User: The target is a bacterial YdhG-like domain-containing protein.

Target sequence: MAKANAPKDGASAESPAQLIDARIKELGDWRGETLAHIRKLIKAAVPDVVEEWKWRGVPVWYHAGMICTGETYKNAVKVTFAKGAALDDPSALFNASLDGNTRRAIDFHEGDKLDDKAFTALIRAAAALNAS

Starting minibinder: MTPRELADYLEGWLEDVREYKETLKDASPEERERFERRQLRKFAGMIEDGAAESPNAAELRERLEELGEVTSIEQAERAIEIIRSL

Structure prediction before any mutation:
């Protein structure tokens, strides 16, 4: 017999980390793999990063403020940097939300390759900006 | 976050919603509506979080409660206008 999902009175007790784990499993495709990969890089770049589950289903990463979010759509994984407009992006990773006053985003599509070093550098820069 | 900063952030989010919705123009009407509802629910959560931390929180909540649940792009635009006006 499969274990029941968290009961109603236990649902609010799940940690954000557990909810992110569950989302990755639920996706079960390239989007889950991408989200897991991004999450690994974020946690490595900022070892004390705080994971949150906000706005009825959005992973959010915090360090002295919001760093970024990790939304999944049918055909994309979107990582939005809350203060992206203030970050240097020498590898030109930002490809979405380019007209925003504060936000910048990276839309990943199936088959996209991620530059791990460049992404890690963006995450570190965002964390440093928050802490400054 | 100041009301102006929150309004700017929400407007950027709403532009992203419009942009992605255009990529769904060949999807069924039902799929497009589901996408929009999900985004509007996230939008509402962002308002709730921003309102709770605003120096104008009580007034903002009262004004937004008069608007009601945000279930359309038009209502989202009106919510942003309300936030920006404080």
């Amino acid at each position: 017999m499969a274990k029941a999902n968290a009961p109603k009175d236990g649902a609010s007790a799940e940690s954000p980390a557990q909810l992110i784990d569950a989302r990755i499993k639920e996706l079960g495709d390239w989007r889950g793999e991408t989200l897991a990969h991004i999450r690994k890089l974020i946690k490595a770049a900022v070892p004390d990063v705080v994971e949150e589950w906000k706005w009825r289903g959005v992973p959010v990463w915090y360090h002295a403020g919001m760093i970024c979010t990790g939304e999944t759509y049918k055909n994309a994984v979107k990582v939005t940097f809350a203060k992206g407009a203030a970050l240097d992006d020498p590898s030109a990773l930002f490809n979405a939300s380019l007209d925003g006053n504060t936000r910048r985003a990276i839309d990943f599509h199936e088959g996209d390759k991620l530059d791990d070093k460049a992404f890690t550098a963006l995450i570190r820069a965002a964390a440093a900006l928050n802490a400054s | 976050m100041t009301p102006r900063e929150l309004a700017d952030y929400l407007e950027g989010w709403l532009e992203d919603v419009r942009e992605y919705k255009e990529t769904l123009k060949d999807a069924s009407p039902e799929e497009r509506e589901r996408f929009e509802r999900r985004q509007l629910r996230k939008f509402a959560g962002m308002i709730e979080d921003g309102a709770a931390e605003s120096p104008n929180a009580a007034e903002l909540r009262e004004r937004l409660e008069e608007l009601g649940e945000v279930t359309s792009i038009e209502q989202a635009e009106r919510a942003i206008e309300i936030i920006r006006s404080l």

Advisor: Every structure and binding outcome here is a computational prediction, not a measurement.

User: True or false: the binder variant with D16->S and E48->M binds less tightly than the starting design.

Advisor: True, it is predicted to bind far less tightly. D16, on the binder's first helix, forms a salt bridge with target R103, hydrogen-bonds to S97 and rests against K78. E48, on the second helix, only grazes target R56. Losing the aspartate's charge is a plausible cause, but the swaps come together and the variant has no reliable bound structure.

User: Do Y9->Q and Q39->L disrupt association with the target?

Advisor: Yes, predicted association is severely disrupted. Binder Y9 lies against target A82 and R103, while Q39 brushes target E71 and Y73. Glutamine may be a poor substitute for the ring's packing surface, though the variant cannot be placed with confidence and neither swap can be singled out.

User: Indicate whether Y9->R with E31->Q raises, lowers or preserves binding.

Advisor: It sharply lowers predicted binding. Arginine would bring a positive charge near target R103, where the tyrosine packs, and glutamine removes the charge behind binder E31's salt bridge to target K74. Either could hurt, but the new contacts are uncertain.

User: Can I order D49->E without worrying about losing binding?

Advisor: Yes, binding is expected to hold about steady. On the second helix, the longer acid keeps the salt bridge to target K54, lies against W55 and hydrogen-bonds to its backbone. Elsewhere, binder Y9 leaves target A82, and binder Y20 loses its hydrogen bond to the target's N75 backbone. Gains and losses may cancel, and the starting design remains the baseline.

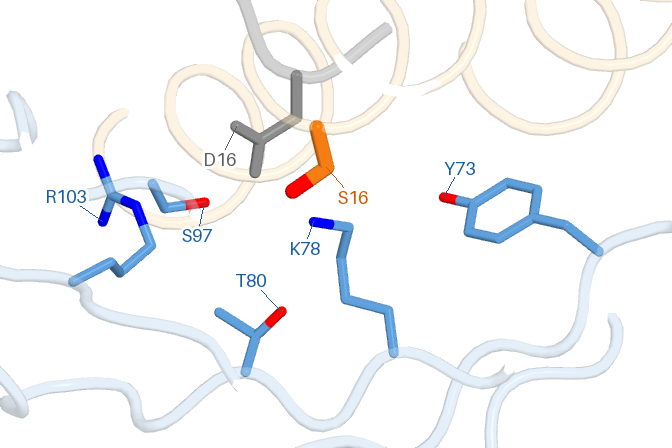
For comparison, D16->S is shown near target K78, S97 and R103, with the old side chain gray, the new one orange and target residues blue. Here and below, any dashes link polar atoms that lie close in one sampled model; some don't hold up in repeat predictions, and the text doesn't count them.



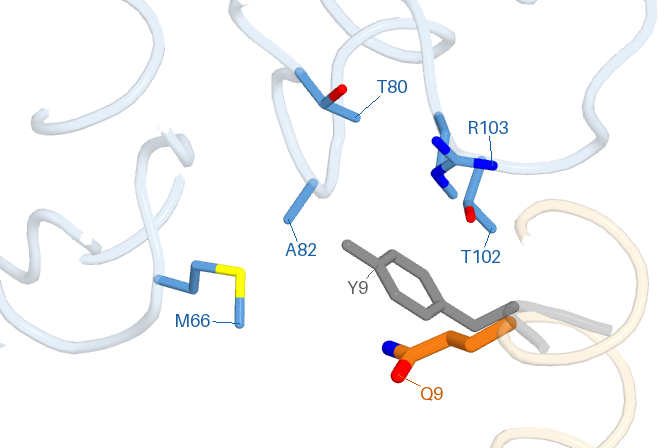
Y9->Q is overlaid on the starting pose near target A82 and R103.



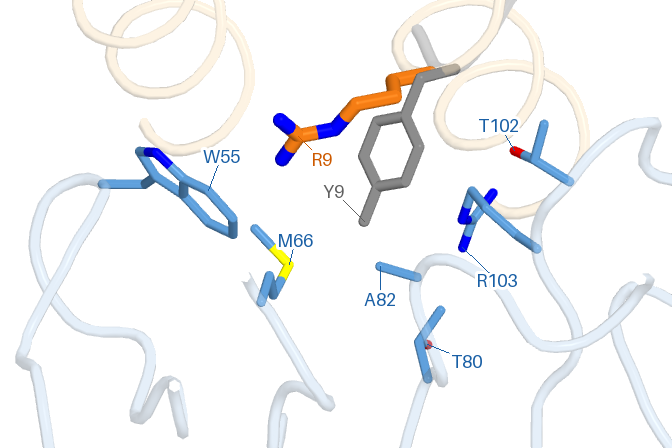
Y9->R is overlaid on the starting pose near target W55, A82 and R103.



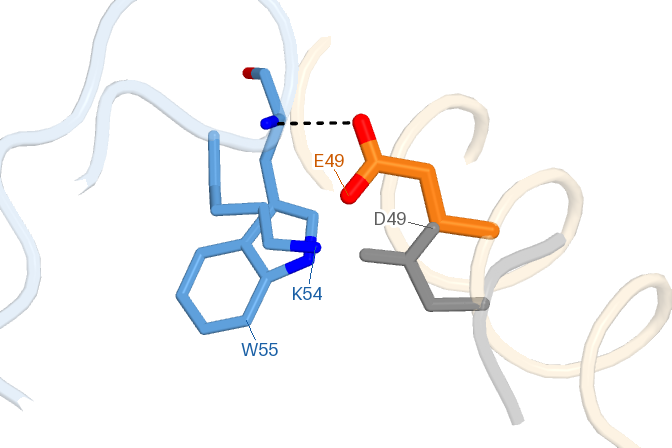
D49->E is shown beside target K54 and W55.

User: True or false: the K42->E variant binds less tightly than the baseline.

Advisor: True, modelled binding is weaker. K42, on the second helix, touches target V58 and forms a salt bridge with E71. Reversing its charge probably turns that attraction into repulsion, although no dependable pose emerges to confirm it.

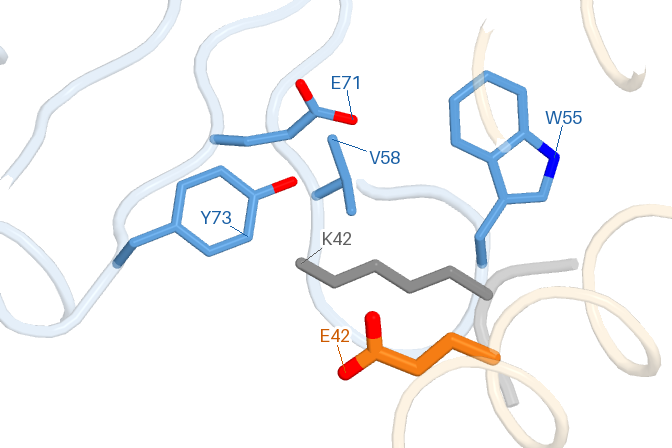
K42->E is shown with target W55, V58, E71 and Y73.

User: Do D16->E and Q39->L disrupt association?

Advisor: Yes, the prediction is much poorer association. Glutamate keeps binder D16's charge, but its extra length might spoil the fit with target K78, S97 and R103. Leucine removes a polar group near target E71 and Y73. With the variant's placement unresolved, either could be responsible.

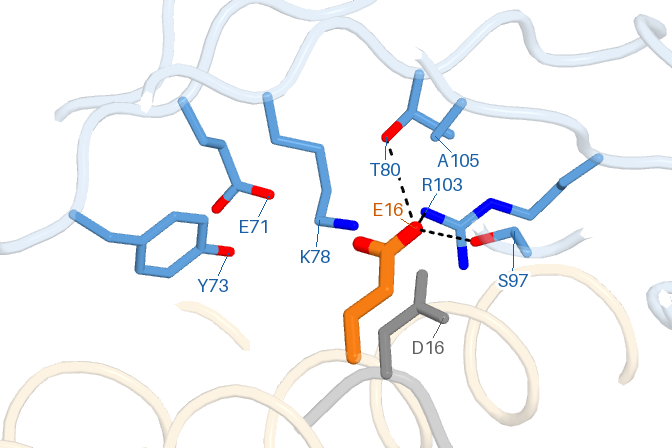
D16->E is shown among target E71, K78, S97 and R103.

User: Does G12->W raise, lower or preserve binding?

Advisor: It greatly raises predicted binding, and this variant becomes the baseline. Glycine, on the first helix, offers only a backbone hydrogen bond to target R103. Tryptophan spreads across target M66, A82 and R103 and hydrogen-bonds to T102, so its broad ring probably fills unused space.

The binder also shifts. Its E15 gains a salt bridge to target R103, and its R38 meets target Y73. Binder Y9 leaves target A82 and R103, while binder D16 loses its hydrogen bond to target S97 and approaches the like-charged E71.

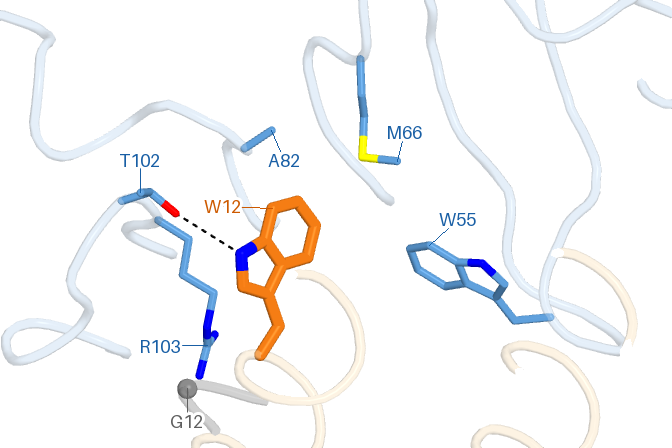
G12->W is shown with target M66, A82, T102 and R103.

User: Can I order E19->Y with R38->G on this baseline without losing binding?

Advisor: No, expected binding drops steeply. Binder E19 forms a salt bridge with target K78 and hydrogen-bonds to S97, though it also lies near the acidic D107. Binder R38 hydrogen-bonds to the target's T72 backbone and leans on Y73. Both charges disappear, and glycine may loosen the helix, but there is no trustworthy structure to show what follows.

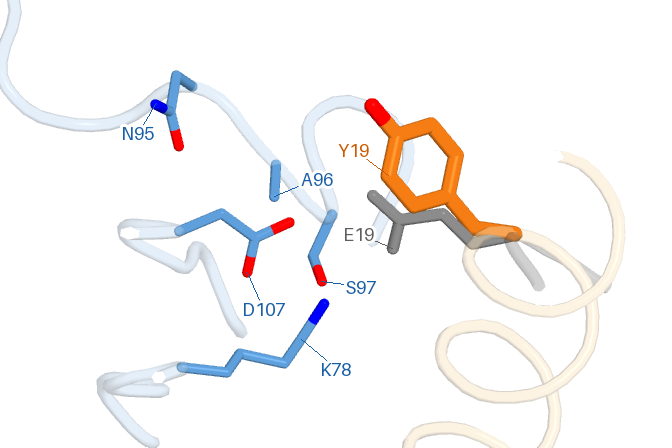
E19->Y is overlaid on the baseline pose near target K78, S97 and D107.

User: True or false: E19->S alone binds less tightly than the baseline.

Advisor: True, computed binding is far weaker. The variant's pose is uncertain, but serine is neutral and short, so it cannot replace the salt bridge to target K78 and may not reach S97. In this baseline, those contacts seem to outweigh any repulsion from target D107.

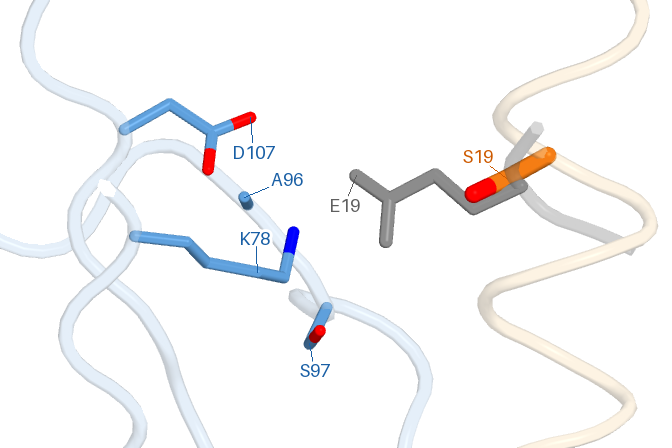
E19->S is shown with target K78, A96, S97 and D107.

User: Do E19->R and E48->L disrupt association?

Advisor: Yes, modelled association suffers badly. Arginine puts a positive charge where binder E19 pairs with target K78, and leucine cannot keep the salt bridge that binder E48 now makes with target R56. No clear binding arrangement emerges. The result fits a need for the acid at position 19 here, though both swaps may contribute.

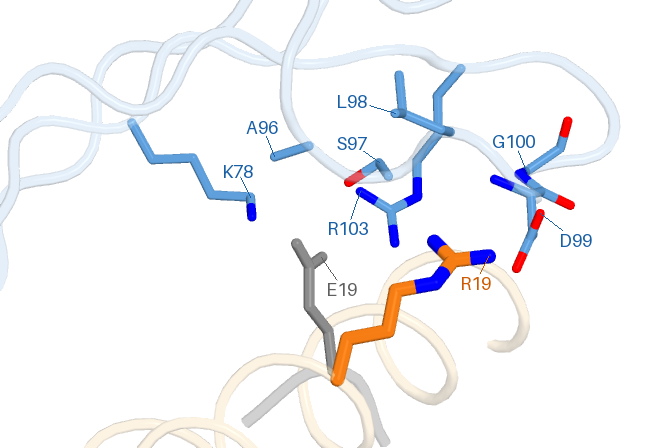
E19->R is overlaid on the baseline pose near target K78, S97 and R103.

User: Indicate whether Y9->W raises, lowers or preserves binding.

Advisor: It lowers predicted binding by a wide margin. Baseline Y9 sits against target W55 and M66, whereas tryptophan contacts M66, A82 and R103 in a shifted pose. Binder W12 moves from target M66 and A82 to T80, and binder E15 loses its salt bridge to target R103. The neighbouring tryptophans may be competing for the same patch.

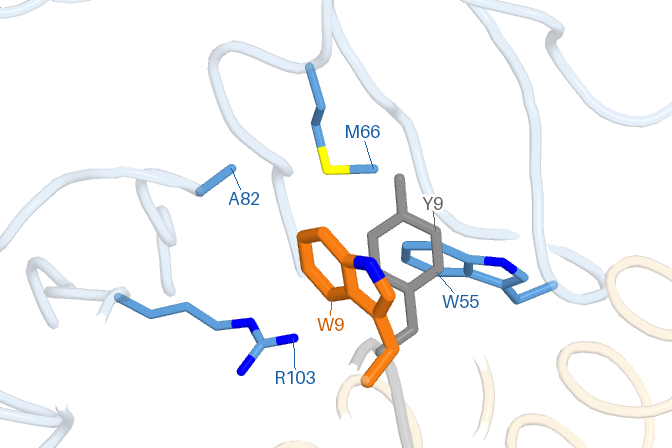
Y9->W is shown with target W55, M66, A82 and R103.

User: Can I order F35->L with E53->L and expect to keep binding?

Advisor: No, binding is predicted to fall heavily. Binder F35 only skims target Y73, while binder E53 forms a salt bridge with target K54 that leucine cannot make. That loss is a reasonable suspect, but the swaps are not separated and the variant docks too uncertainly to tell.

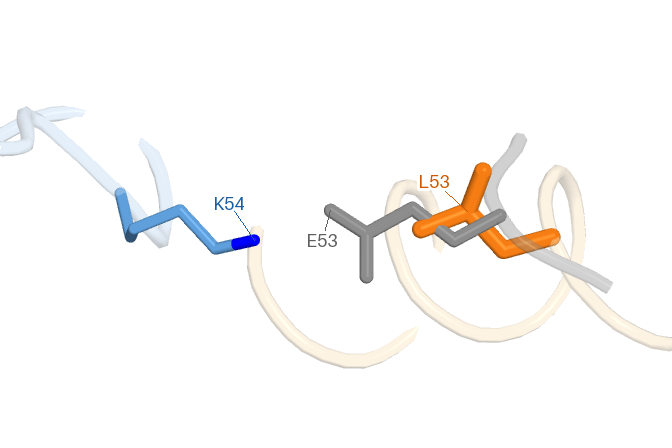
E53->L is overlaid on the baseline pose beside target K54.

User: True or false: the variant with Y9->L and D16->E binds less tightly than the baseline.

Advisor: False, it is predicted to bind more tightly, and both swaps join W12 in the baseline. Leucine keeps position 9's contact with target W55 but releases M66. Binder E16 lacks the aspartate's salt bridges to target K78 and R103 and stays near the like-charged E71. Binder W12 trades target M66 and A82 for T80, and binder E15 loses its bridge to target R103. These contacts do not readily explain the gain, and neither swap can take sole credit.

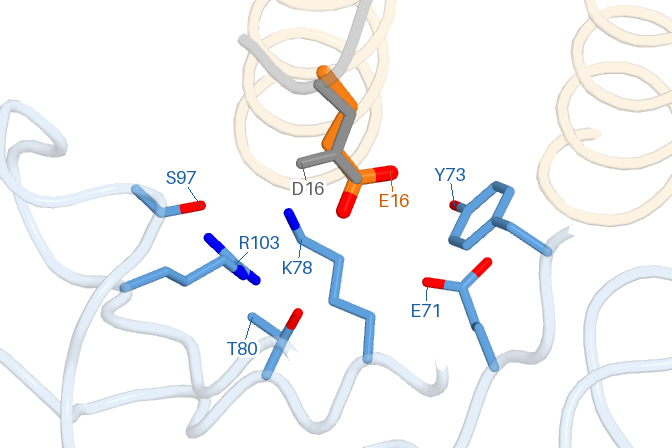
D16->E is shown with target E71, K78, T80 and R103.

User: Does G45->A disrupt association?

Advisor: Yes, predicted association is much weaker. G45, on the second helix, lightly touches target W55 and R56, and alanine presses against both. Binder E16 and D49 gain salt bridges to target K78 and K54 respectively, but binder W12 loses target W55 and binder R38 loses target Y73. Even a methyl group here may wedge nearby packing apart.

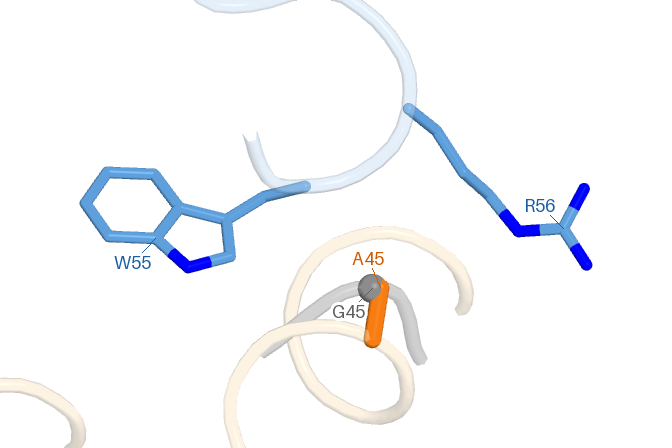
G45->A is shown beside target W55 and R56.

User: Does G45->A together with D49->E raise, lower or preserve binding?

Advisor: It greatly lowers computed binding. Alanine again meets target W55 and R56, while glutamate keeps the W55 contacts and adds a salt bridge to target K54. However, binder W12 separates from target W55, and target R56 loses its packing with binder R41 and its bridge to binder E48. The longer acid apparently cannot offset crowding at position 45.

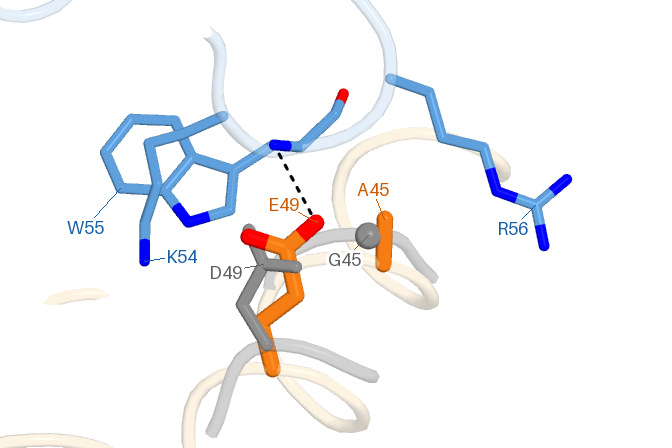
D49->E and G45->A are shown with target K54, W55 and R56.

User: Can I order L40->F with G45->A without risking binding?

Advisor: No, a large drop is expected. Neither side chain at position 40 contacts the target consistently, and alanine again sits against target W55 and R56. Binder W12 gains target M66 and A82 but leaves W55, while binder E31 and F35 lose their contacts with target K74 and Y73 respectively. Each of these alanine variants parts W12 from target W55, suggesting a shared cause.

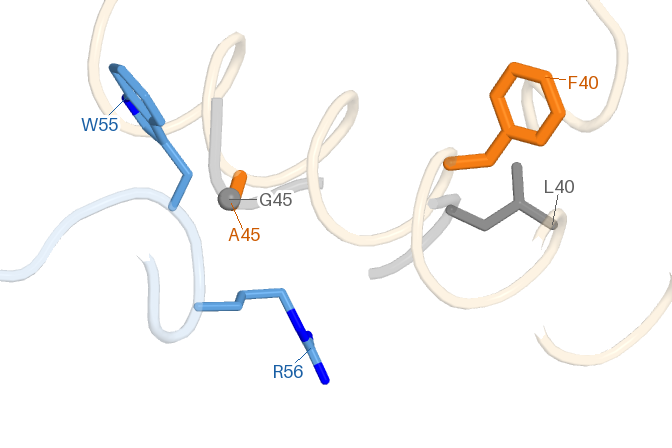
G45->A and L40->F are shown with target W55 and R56.

User: True or false: Q39->R binds less tightly than the baseline.

Advisor: True, predicted binding is far weaker. Binder Q39 makes only glancing contact with target Y73, and the variant has no well-defined pose. A longer, charged side chain may be hard to accommodate, but the contacts do not explain so large a loss.

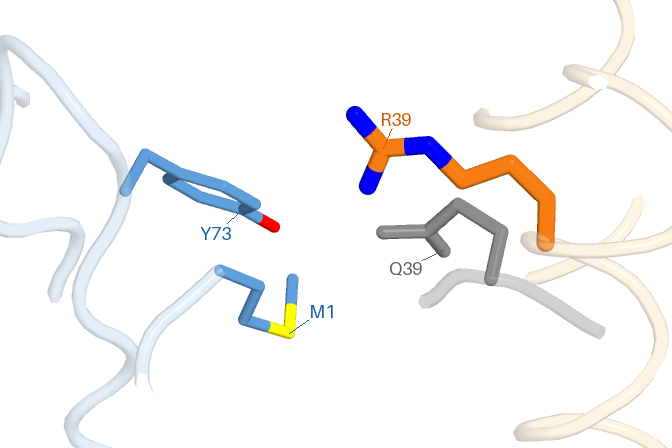
Q39->R is shown with target M1 and Y73.

User: Does R41->Y disrupt association?

Advisor: Yes, modelled association is strongly disrupted. Binder R41 lies along target R56 and hydrogen-bonds to its backbone. Tyrosine still contacts R56 and hydrogen-bonds through its own backbone, but the binder shifts. Its E16 gains a salt bridge to target K78, while its W12 and R38 come away from target W55 and Y73. The rigid ring may fit only at the expense of packing elsewhere.

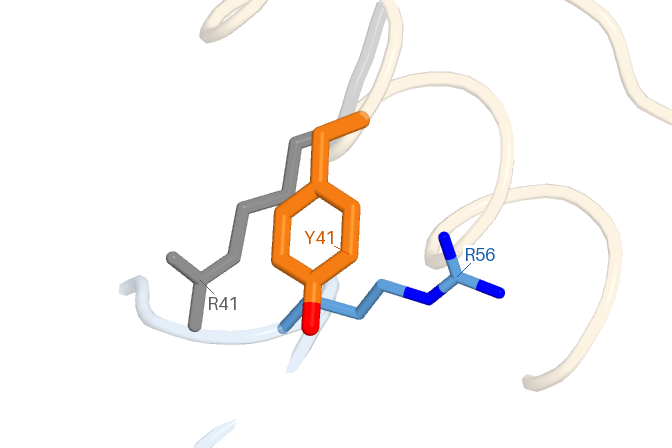
R41->Y is shown beside target R56.

User: Indicate whether Q39->R with D49->E raises, lowers or preserves binding.

Advisor: It lowers predicted binding drastically. Binder Q39 brushes target Y73, and binder D49 rests on target K54 and W55, hydrogen-bonding to the latter's backbone. Their replacements cannot be located reliably. Since Q39->R is very damaging alone, it is the likelier cause.

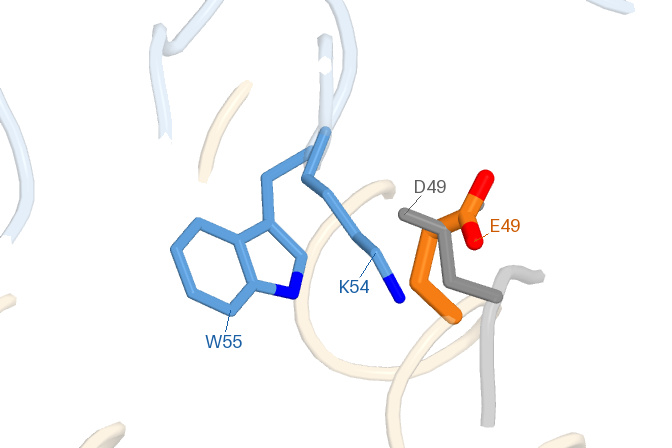
D49->E is shown with target K54 and W55.

User: Which design is best overall, and what does this target want from a binder?

Advisor: The best carries Y9->L, G12->W and D16->E. It is predicted to bind far better than the start, with a confidently modelled interface.

Final sequence: MTPRELADLLEWWLEEVREYKETLKDASPEERERFERRQLRKFAGMIEDGAAESPNAAELRERLEELGEVTSIEQAERAIEIIRSL

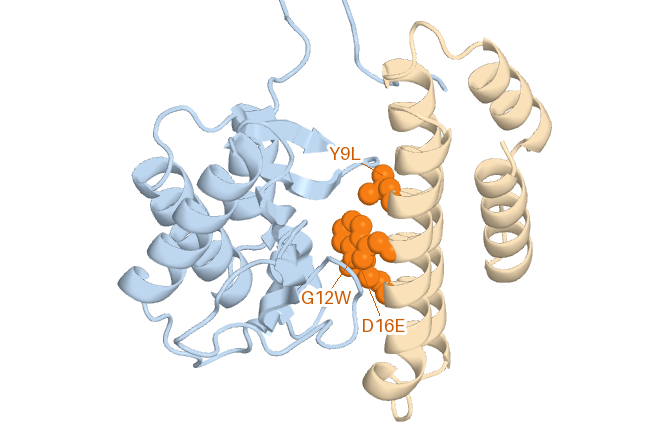
The final complex shows the target in pale blue, the binder in pale orange and the side chains changed from the start as orange spheres.

On the binder's first helix, the predictions favor a large aromatic at position 12, the clearest single gain, which ends up against target W55, T80 and R103. They favor leucine at 9 paired with glutamate at 16, and disfavor another tryptophan at 9. E19 is worth keeping, since replacing it hurts in the G12->W baseline, although it is not among the final contacts.

On the second helix, they favor complementary charges: binder E31, E48 and E53 pair with target K74, R56 and K54, while binder R38 and K42 pair with target E71. Binder F35 covers target Y73, M46 and D49 lie against target W55, and the flexible R41 follows target R56.

The predictions argue against reversing the charge at 42, adding even a methyl at 45, or placing arginine at 39 or tyrosine at 41. Extra salt bridges do not appear to compensate for disturbed packing around target W55.